Biochemist: The target is a response regulator receiver domain-containing protein from Bacteroidota: MNKHSSLNILLADDDAIDRELFIEGINHTGITYTINEVENGEQVLSYLSGGIEKPDLIILDLNMPVKDGRSTLKELKNQDQFKRIPVVIMSTSNSKFDIALAYDNGANLFVVKPDDFKELVHLLTSLFSVFSPSLHLLRHHN

The starting binder is an antibody Fv: VH: EVTLKESGPALVKPTQTLTLTCTFSGFSLNHGARNLGWIRQPPGKALEWLANISGDDNKLYNPSLKNRLTISKDTSKNQVVLTMTNMDPVDTATYYCARVVFRFFHVWGQGTMVTVSS VL: DIQMTQSPSSLSASVGDRVTITCLASEDIDEKLAWYQQKPGKAPKLLIYAADFLKSGVPSRFSGSGSGTDYTLTISSLQPEDFATYYCQQTYTKNATFGGGTKVEIK

A model of the two together, with the target as the first chain:
Amino acid sequence: MNKHSSLNILLADDDAIDRELFIEGINHTGITYTINEVENGEQVLSYLSGGIEKPDLIILDLNMPVKDGRSTLKELKNQDQFKRIPVVIMSTSNSKFDIALAYDNGANLFVVKPDDFKELVHLLTSLFSVFSPSLHLLRHHN
Amino acid sequence: EVTLKESGPALVKPTQTLTLTCTFSGFSLNHGARNLGWIRQPPGKALEWLANISGDDNKLYNPSLKNRLTISKDTSKNQVVLTMTNMDPVDTATYYCARVVFRFFHVWGQGTMVTVSS
Amino acid sequence: DIQMTQSPSSLSASVGDRVTITCLASEDIDEKLAWYQQKPGKAPKLLIYAADFLKSGVPSRFSGSGSGTDYTLTISSLQPEDFATYYCQQTYTKNATFGGGTKVEIK
């Protein structure tokens, strides 16, 4: 059975350098993916409402201008059309409050950004193993 | 686009305190582990790291210079300030600020030359 | 502190030459190494991070390799714009340390 399908990712992070390095990190995992980048929570919502194919996964930074990740997560999970899209919080915060709040608001996973590129690659490799068919987080039909 | 620009005096007398400002744009230092660092280079010599500051106000200093350095930020102005006390002619160098990611210096300012002489 | 020893300190080469620069760390740095290019009167530019990963926009003639304590920057076919000084930096510890630099000059 063909287990490989393209993972459609929406990446929300206000920092172009962080997005660049995240993308370089994911390229080292060997997964097949497409990615769209937005810079704040309003752009997340606009992207999803725009009628284009919904992402399989949202990677969401907490601290962004205009609309932060905390508000964005809460709004996504309160809308029937978006609440089933998996959301992974990826943040530099290791605050127990932020972690608890993210899970209370329906985040599927909270990830603290590593401070090393090789550690980022190992983290992303592990993350995408969690999104395997056996865990029923993401599904693609062939 | 990320940009950084150093400013400060071109000439400092021995024993004076040097104050340098890095004005940056294209990212914020009001949150998280994002870092800005200072590096210097004496004429014709190698690079030497001085200090880093993060969005969470974590500060790191080169141990050999720690007693002379202070780093601070003003996030409302998008500025980071480095002070270095008791300047000496051997401190004559070009001083750079840079955006730090994964402990490497991803984007650098143009640098500002500081000469220490009587 | 981790000391970085760079060799050679300078070299002369012609356009089209293959150039190799080495960087030795005083202890195992687990491929946590960056390379920078600096042209006269200019700020350094990041070329390579994590020992062998090219920064976006860096030409493919640049490559990095190595592990443990021994690291190499290679320019496969030297171009006129590559005459510069090159620095390595360990990223293993929070206290950044740089190599002494390698000046690549036109022959």

How does it sit?

Structural biologist: All structures and binding effects here are computed, not measured. Numbering is sequential along each chain; H: and L: mark the binder's heavy and light chains, and target residues have no prefix. H:Arg34 and H:Arg99 reach into an acidic cluster of Asp13, Asp14, Asp15, Asp18 and Asp61. CDR-H3 covers Ile17, Leu21 and Phe117, while H:Arg103, L:Lys32 and L:Glu31 pair with Asp115, Asp116 and Lys118, respectively.

Biochemist: What's H:H31T + H:H106Y + L:K32L + L:F53H likely to do to binding?

Structural biologist: Likely nothing, so the start remains the parent. H:Tyr106 adds contact with Leu21 and L:His53 hydrogen-bonds to His28, but H:Thr31 loses the hydrogen bond to Asn63's backbone and L:Leu32 cannot form the Asp116 salt bridge. These changes may cancel.

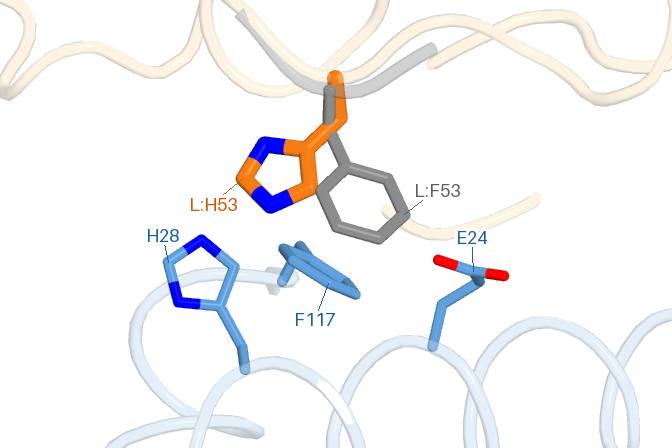
L:F53H near Glu24, His28 and Phe117, with the old side chain gray, the new one orange and target residues blue. These views use one predicted model apiece and draw its polar contacts as dashes; the description keeps to bonds found in a majority of the models.

Biochemist: Would the L:K32N mutant be a stronger or a weaker candidate?

Structural biologist: Neither; it seems equivalent, and the parent stays. The short, neutral asparagine only grazes Asp116, suggesting that lysine's salt bridge there contributes little.

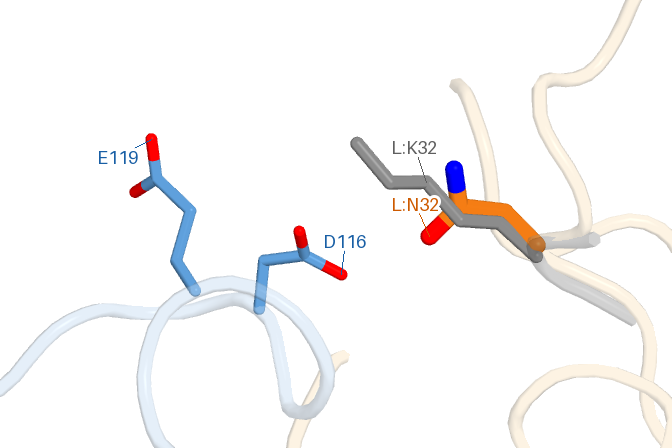
L:K32N beside Asp116 and Glu119.

Biochemist: Would H:F102L + H:F104N + H:H106A + L:F53M hurt binding?

Structural biologist: Yes, it's predicted to hurt badly. H:Leu102 no longer reaches Leu120, H:Asn104 leaves Leu21, and H:Ala106 loses the Glu20 hydrogen bond and most contact with Ile17. L:Met53 keeps phenylalanine's partners. Thinner hydrophobic coverage is a plausible cause, though no single mutation can be blamed.

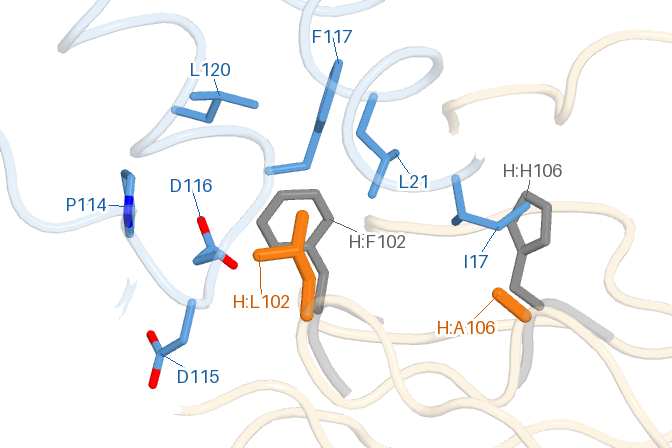
H:F102L and H:H106A with Ile17, Leu21, Phe117 and Leu120.

Biochemist: What's the likely effect of L:F53Y?

Structural biologist: Likely no real change. This CDR-L2 ring still rests against His28 and Phe117, and its new contact with Lys118 brings no evident benefit.

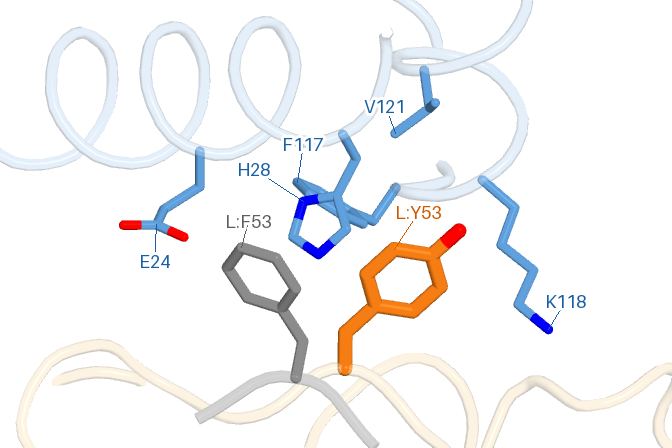
L:F53Y among His28, Phe117 and Lys118.

Biochemist: How does L:Y49V compare with the parent in affinity?

Structural biologist: It's predicted to match closely and isn't kept. The smaller framework residue retains Phe117 but loses Leu21, which H:His106 picks up, perhaps compensating. L:Lys32 switches its salt bridge from Asp116 to Glu119.

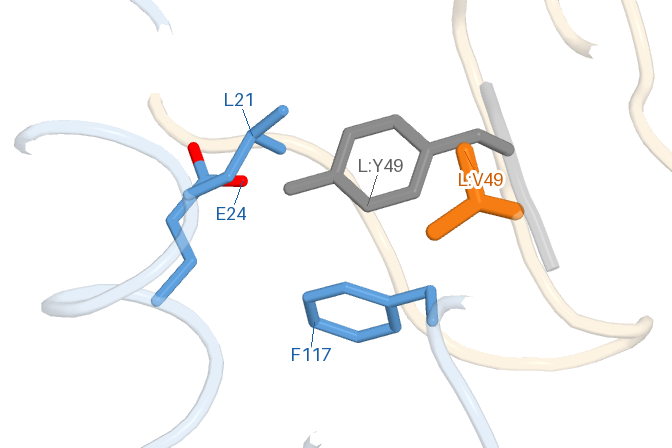
L:Y49V near Leu21, Glu24 and Phe117.

Biochemist: What's H:R103K + H:H106D + L:E31W likely to do to binding?

Structural biologist: Likely diminish it. H:Lys103 preserves the Asp115 salt bridge, but L:Trp31 replaces charge pairing with simple packing against Lys118. H:Asp106 largely leaves Ile17 and loses the hydrogen bond to Glu20, which may repel it. The pose also shifts, costing heavy-chain packing at Asn63 and Thr92.

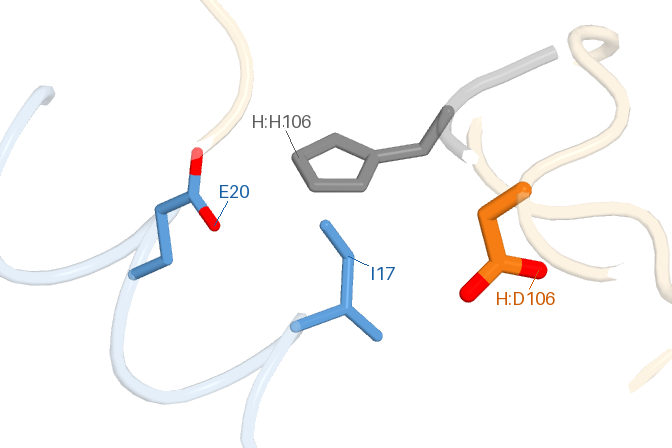
H:H106D beside Ile17 and Glu20.

Biochemist: Would H:S28L + H:G32S + H:A33L make a stronger or a weaker candidate?

Structural biologist: Stronger, the prediction says, and it becomes the parent. In CDR-H1, H:Leu28 meets Pro65, where serine had no stable contact. H:Leu33 gives up alanine's backbone hydrogen bond to Thr92 but spreads across Thr92, Lys113 and Asp115. H:Ser32, like glycine, only brushes Thr92. The added nonpolar packing may outweigh H:Arg34's lost salt bridges to Asp15 and Asp61.

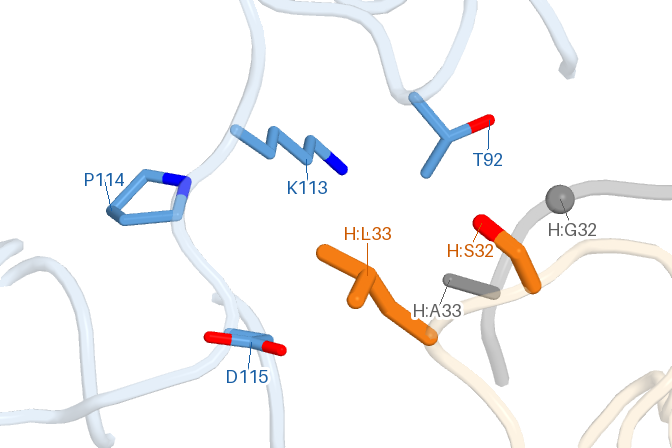
H:A33L and H:G32S with Thr92, Lys113, Pro114 and Asp115.

Biochemist: Would H:F27N hurt how the binder sticks?

Structural biologist: Yes, it's predicted to hurt. Neither residue makes much target contact, yet H:Val2 comes off Ile17, H:Leu28 off Pro65 and H:His31 off Thr92, despite gains elsewhere. The phenylalanine may support CDR-H1's shape.

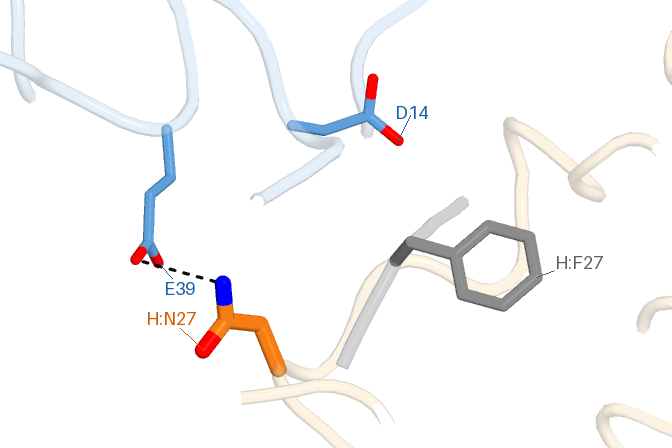
H:F27N near Asp14 and Glu39, with the old binder overlaid on the new pose.

Biochemist: What's the likely effect of L:F53V?

Structural biologist: Likely a gain in binding, and it's carried forward. Valine keeps His28 and Phe117 and adds Glu24, while L:Asp30 gains a salt bridge to Lys118. H:Phe104 eases off Leu21, and L:Ala50 off Lys118. Since tyrosine makes no difference here, a compact, branched side chain may let the light chain settle better.

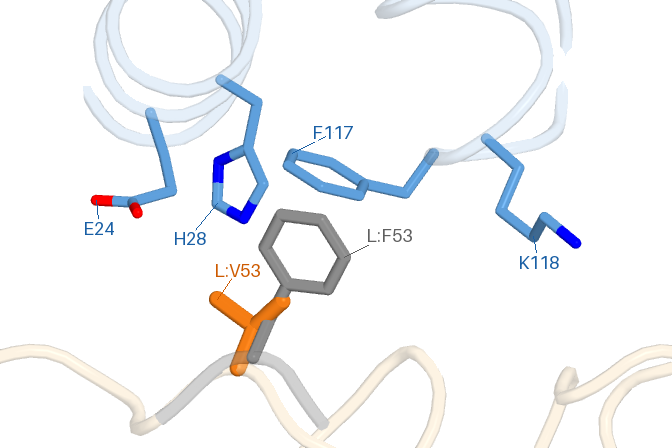
L:F53V among Glu24, His28, Phe117 and Lys118.

Biochemist: How does H:N30S + H:H31Q + H:R103Y + L:D30P compare with the parent?

Structural biologist: Its predicted affinity falls far short. H:Tyr103 loses the Asp115 salt bridge, and Lys118 loses its pairings with L:Asp30 and L:Glu31, although L:Asp52 steps in. H:Gln31 leaves Thr92, and H:Ser30 loses a marginal contact with Asn63. Broken charge pairs probably matter, but their share isn't isolated.

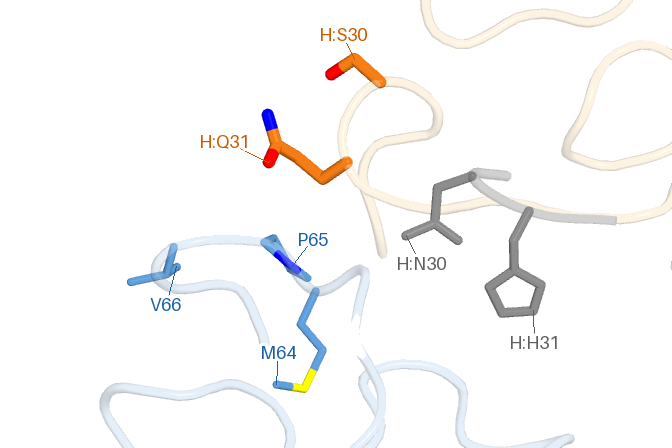
H:H31Q and H:N30S near Met64, Pro65 and Val66, with the old binder overlaid on the new pose.

Biochemist: What's L:K32N likely to do on the current parent?

Structural biologist: Likely nothing, so lysine stays. The salt bridge and packing with Asp116 again disappear without evident cost, reinforcing the idea that this CDR-L1 contact is dispensable.

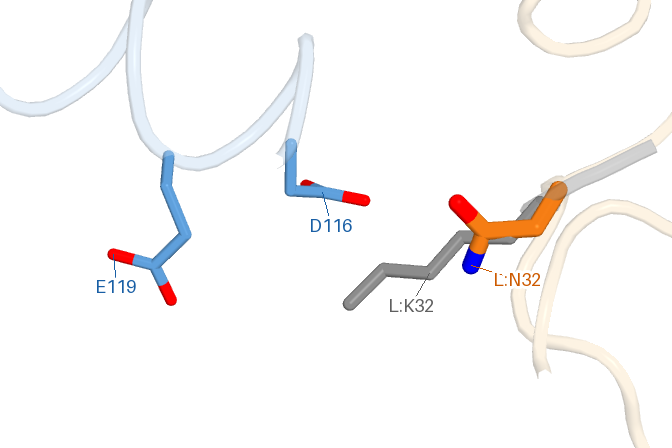
L:K32N with Asp116 and Glu119.

Biochemist: Would H:F27L + H:L33I + H:V101Y + H:F102W be stronger or weaker?

Structural biologist: Much weaker, by prediction. H:Tyr101 and H:Trp102 add hydrogen bonds to Asp18 and Pro114's backbone, respectively. However, H:Ile33 holds none of leucine's contacts, H:Leu28 leaves Pro65 and H:His31 leaves Thr92. The CDR-H3 gains apparently cannot repay the lost CDR-H1 packing.

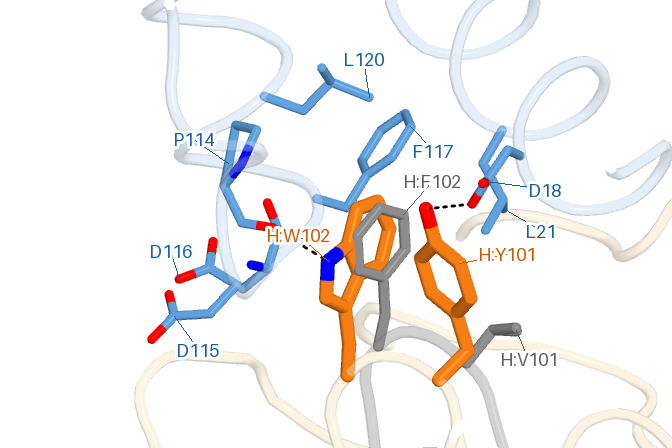
H:F102W and H:V101Y with Asp18, Leu21, Pro114 and Phe117.

Biochemist: Would H:H106N hurt binding?

Structural biologist: No, likely no real effect, and the parent stands. Asparagine still lies against Ile17 but drops the Glu20 hydrogen bond, which therefore seems optional.

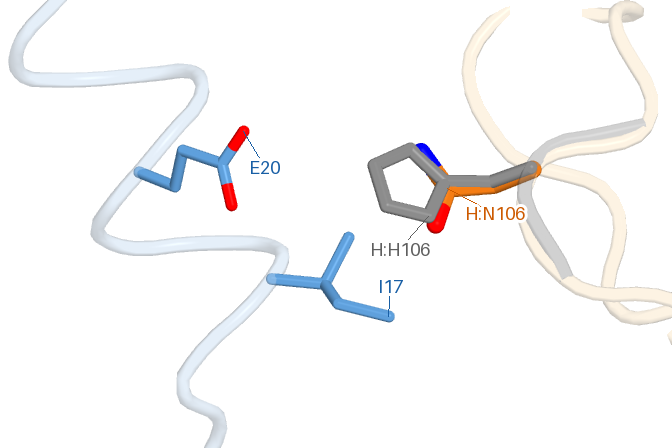
H:H106N beside Ile17 and Glu20.

Biochemist: What's the likely effect of L:Y49W + L:A50I + L:K94H?

Structural biologist: Likely a loss in binding. L:Trp49 trades Phe117 for Glu24, L:Ile50 stays on Phe117, and L:His94, like lysine, has no stable target contact. Added bulk may displace neighbouring loops, since the H:Arg103 salt bridge to Asp115 and H:Leu28's contact with Pro65 both go.

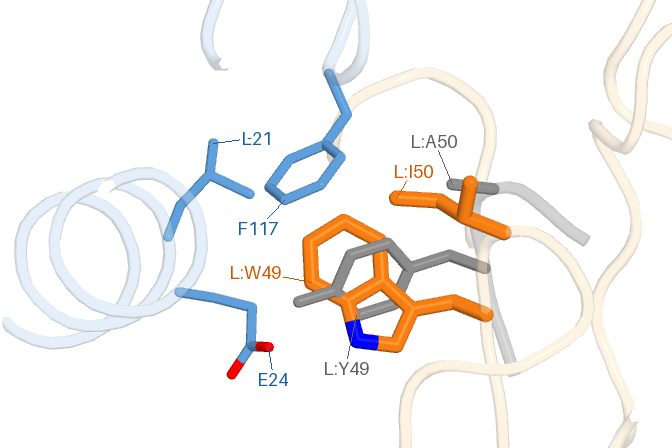
L:Y49W and L:A50I near Leu21, Glu24 and Phe117.

Biochemist: How does H:H31N + H:L60V + H:F104M + H:H106Y compare with the parent?

Structural biologist: It's predicted to outperform the parent, and replaces it. Flexible H:Met104 fits against Leu21, which phenylalanine only skimmed. H:Tyr106 keeps histidine's contacts and adds packing with Glu20 and Leu21. H:Asn31 stays on Thr92, and H:Val60 in CDR-H2 remains off the interface. Better coverage of Leu21 may explain the gain, but tyrosine also appears in an earlier neutral mutant, and no mutation earns sole credit.

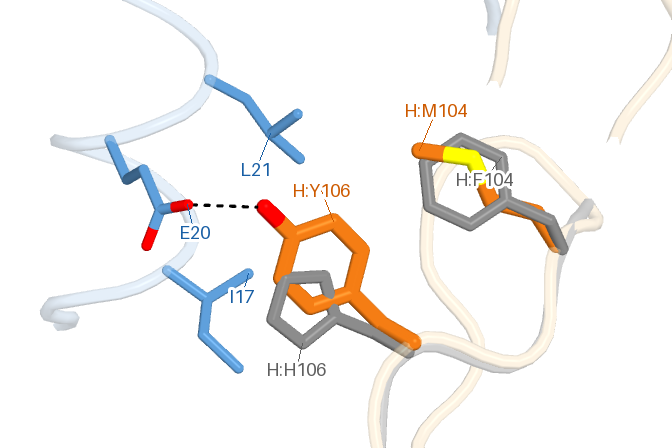
H:H106Y and H:F104M with Ile17, Glu20 and Leu21.

Biochemist: Which design is best overall?

Structural biologist: That one, carrying H:S28L + H:H31N + H:G32S + H:A33L + H:L60V + H:F104M + H:H106Y + L:F53V. It has a confidently modelled interface and is predicted to bind far better than the start: VH: EVTLKESGPALVKPTQTLTLTCTFSGFLLNNSLRNLGWIRQPPGKALEWLANISGDDNKVYNPSLKNRLTISKDTSKNQVVLTMTNMDPVDTATYYCARVVFRMFYVWGQGTMVTVSS VL: DIQMTQSPSSLSASVGDRVTITCLASEDIDEKLAWYQQKPGKAPKLLIYAADVLKSGVPSRFSGSGSGTDYTLTISSLQPEDFATYYCQQTYTKNATFGGGTKVEIK

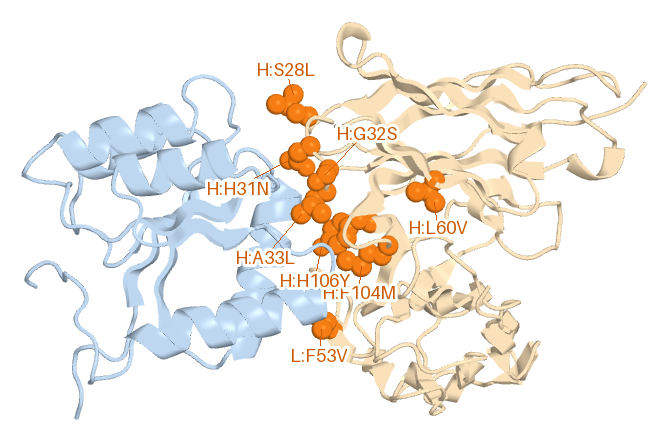
The whole final complex, with the target pale blue, the binder pale orange and side chains that differ from the start as orange spheres.

Biochemist: What does this target want from a binder?

Structural biologist: The predictions favor hydrophobic coverage bordered by complementary charges. H:Val101, H:Phe102, H:Met104 and H:Tyr106 cover the patch formed by Ile17, Leu21, Phe117 and Leu120, with compact L:Val53 beside Phe117 and His28. H:Leu28 and H:Leu33 extend the packing to Pro65 and Thr92, apparently supported by H:Phe27. H:Arg34, H:Arg99 and H:Arg103 meet aspartates, though the first two are never varied, and acidic L:Asp30 and L:Glu31 meet Lys118.

The Asp116 salt bridge and Glu20 hydrogen bond look negotiable. The predictions disfavor asparagine in place of H:Phe27, along with combinations that strip CDR-H3's rings, break charge pairs at Asp115 or Lys118, enlarge L:Tyr49 and L:Ala50, or gain hydrogen bonds while sacrificing CDR-H1 packing.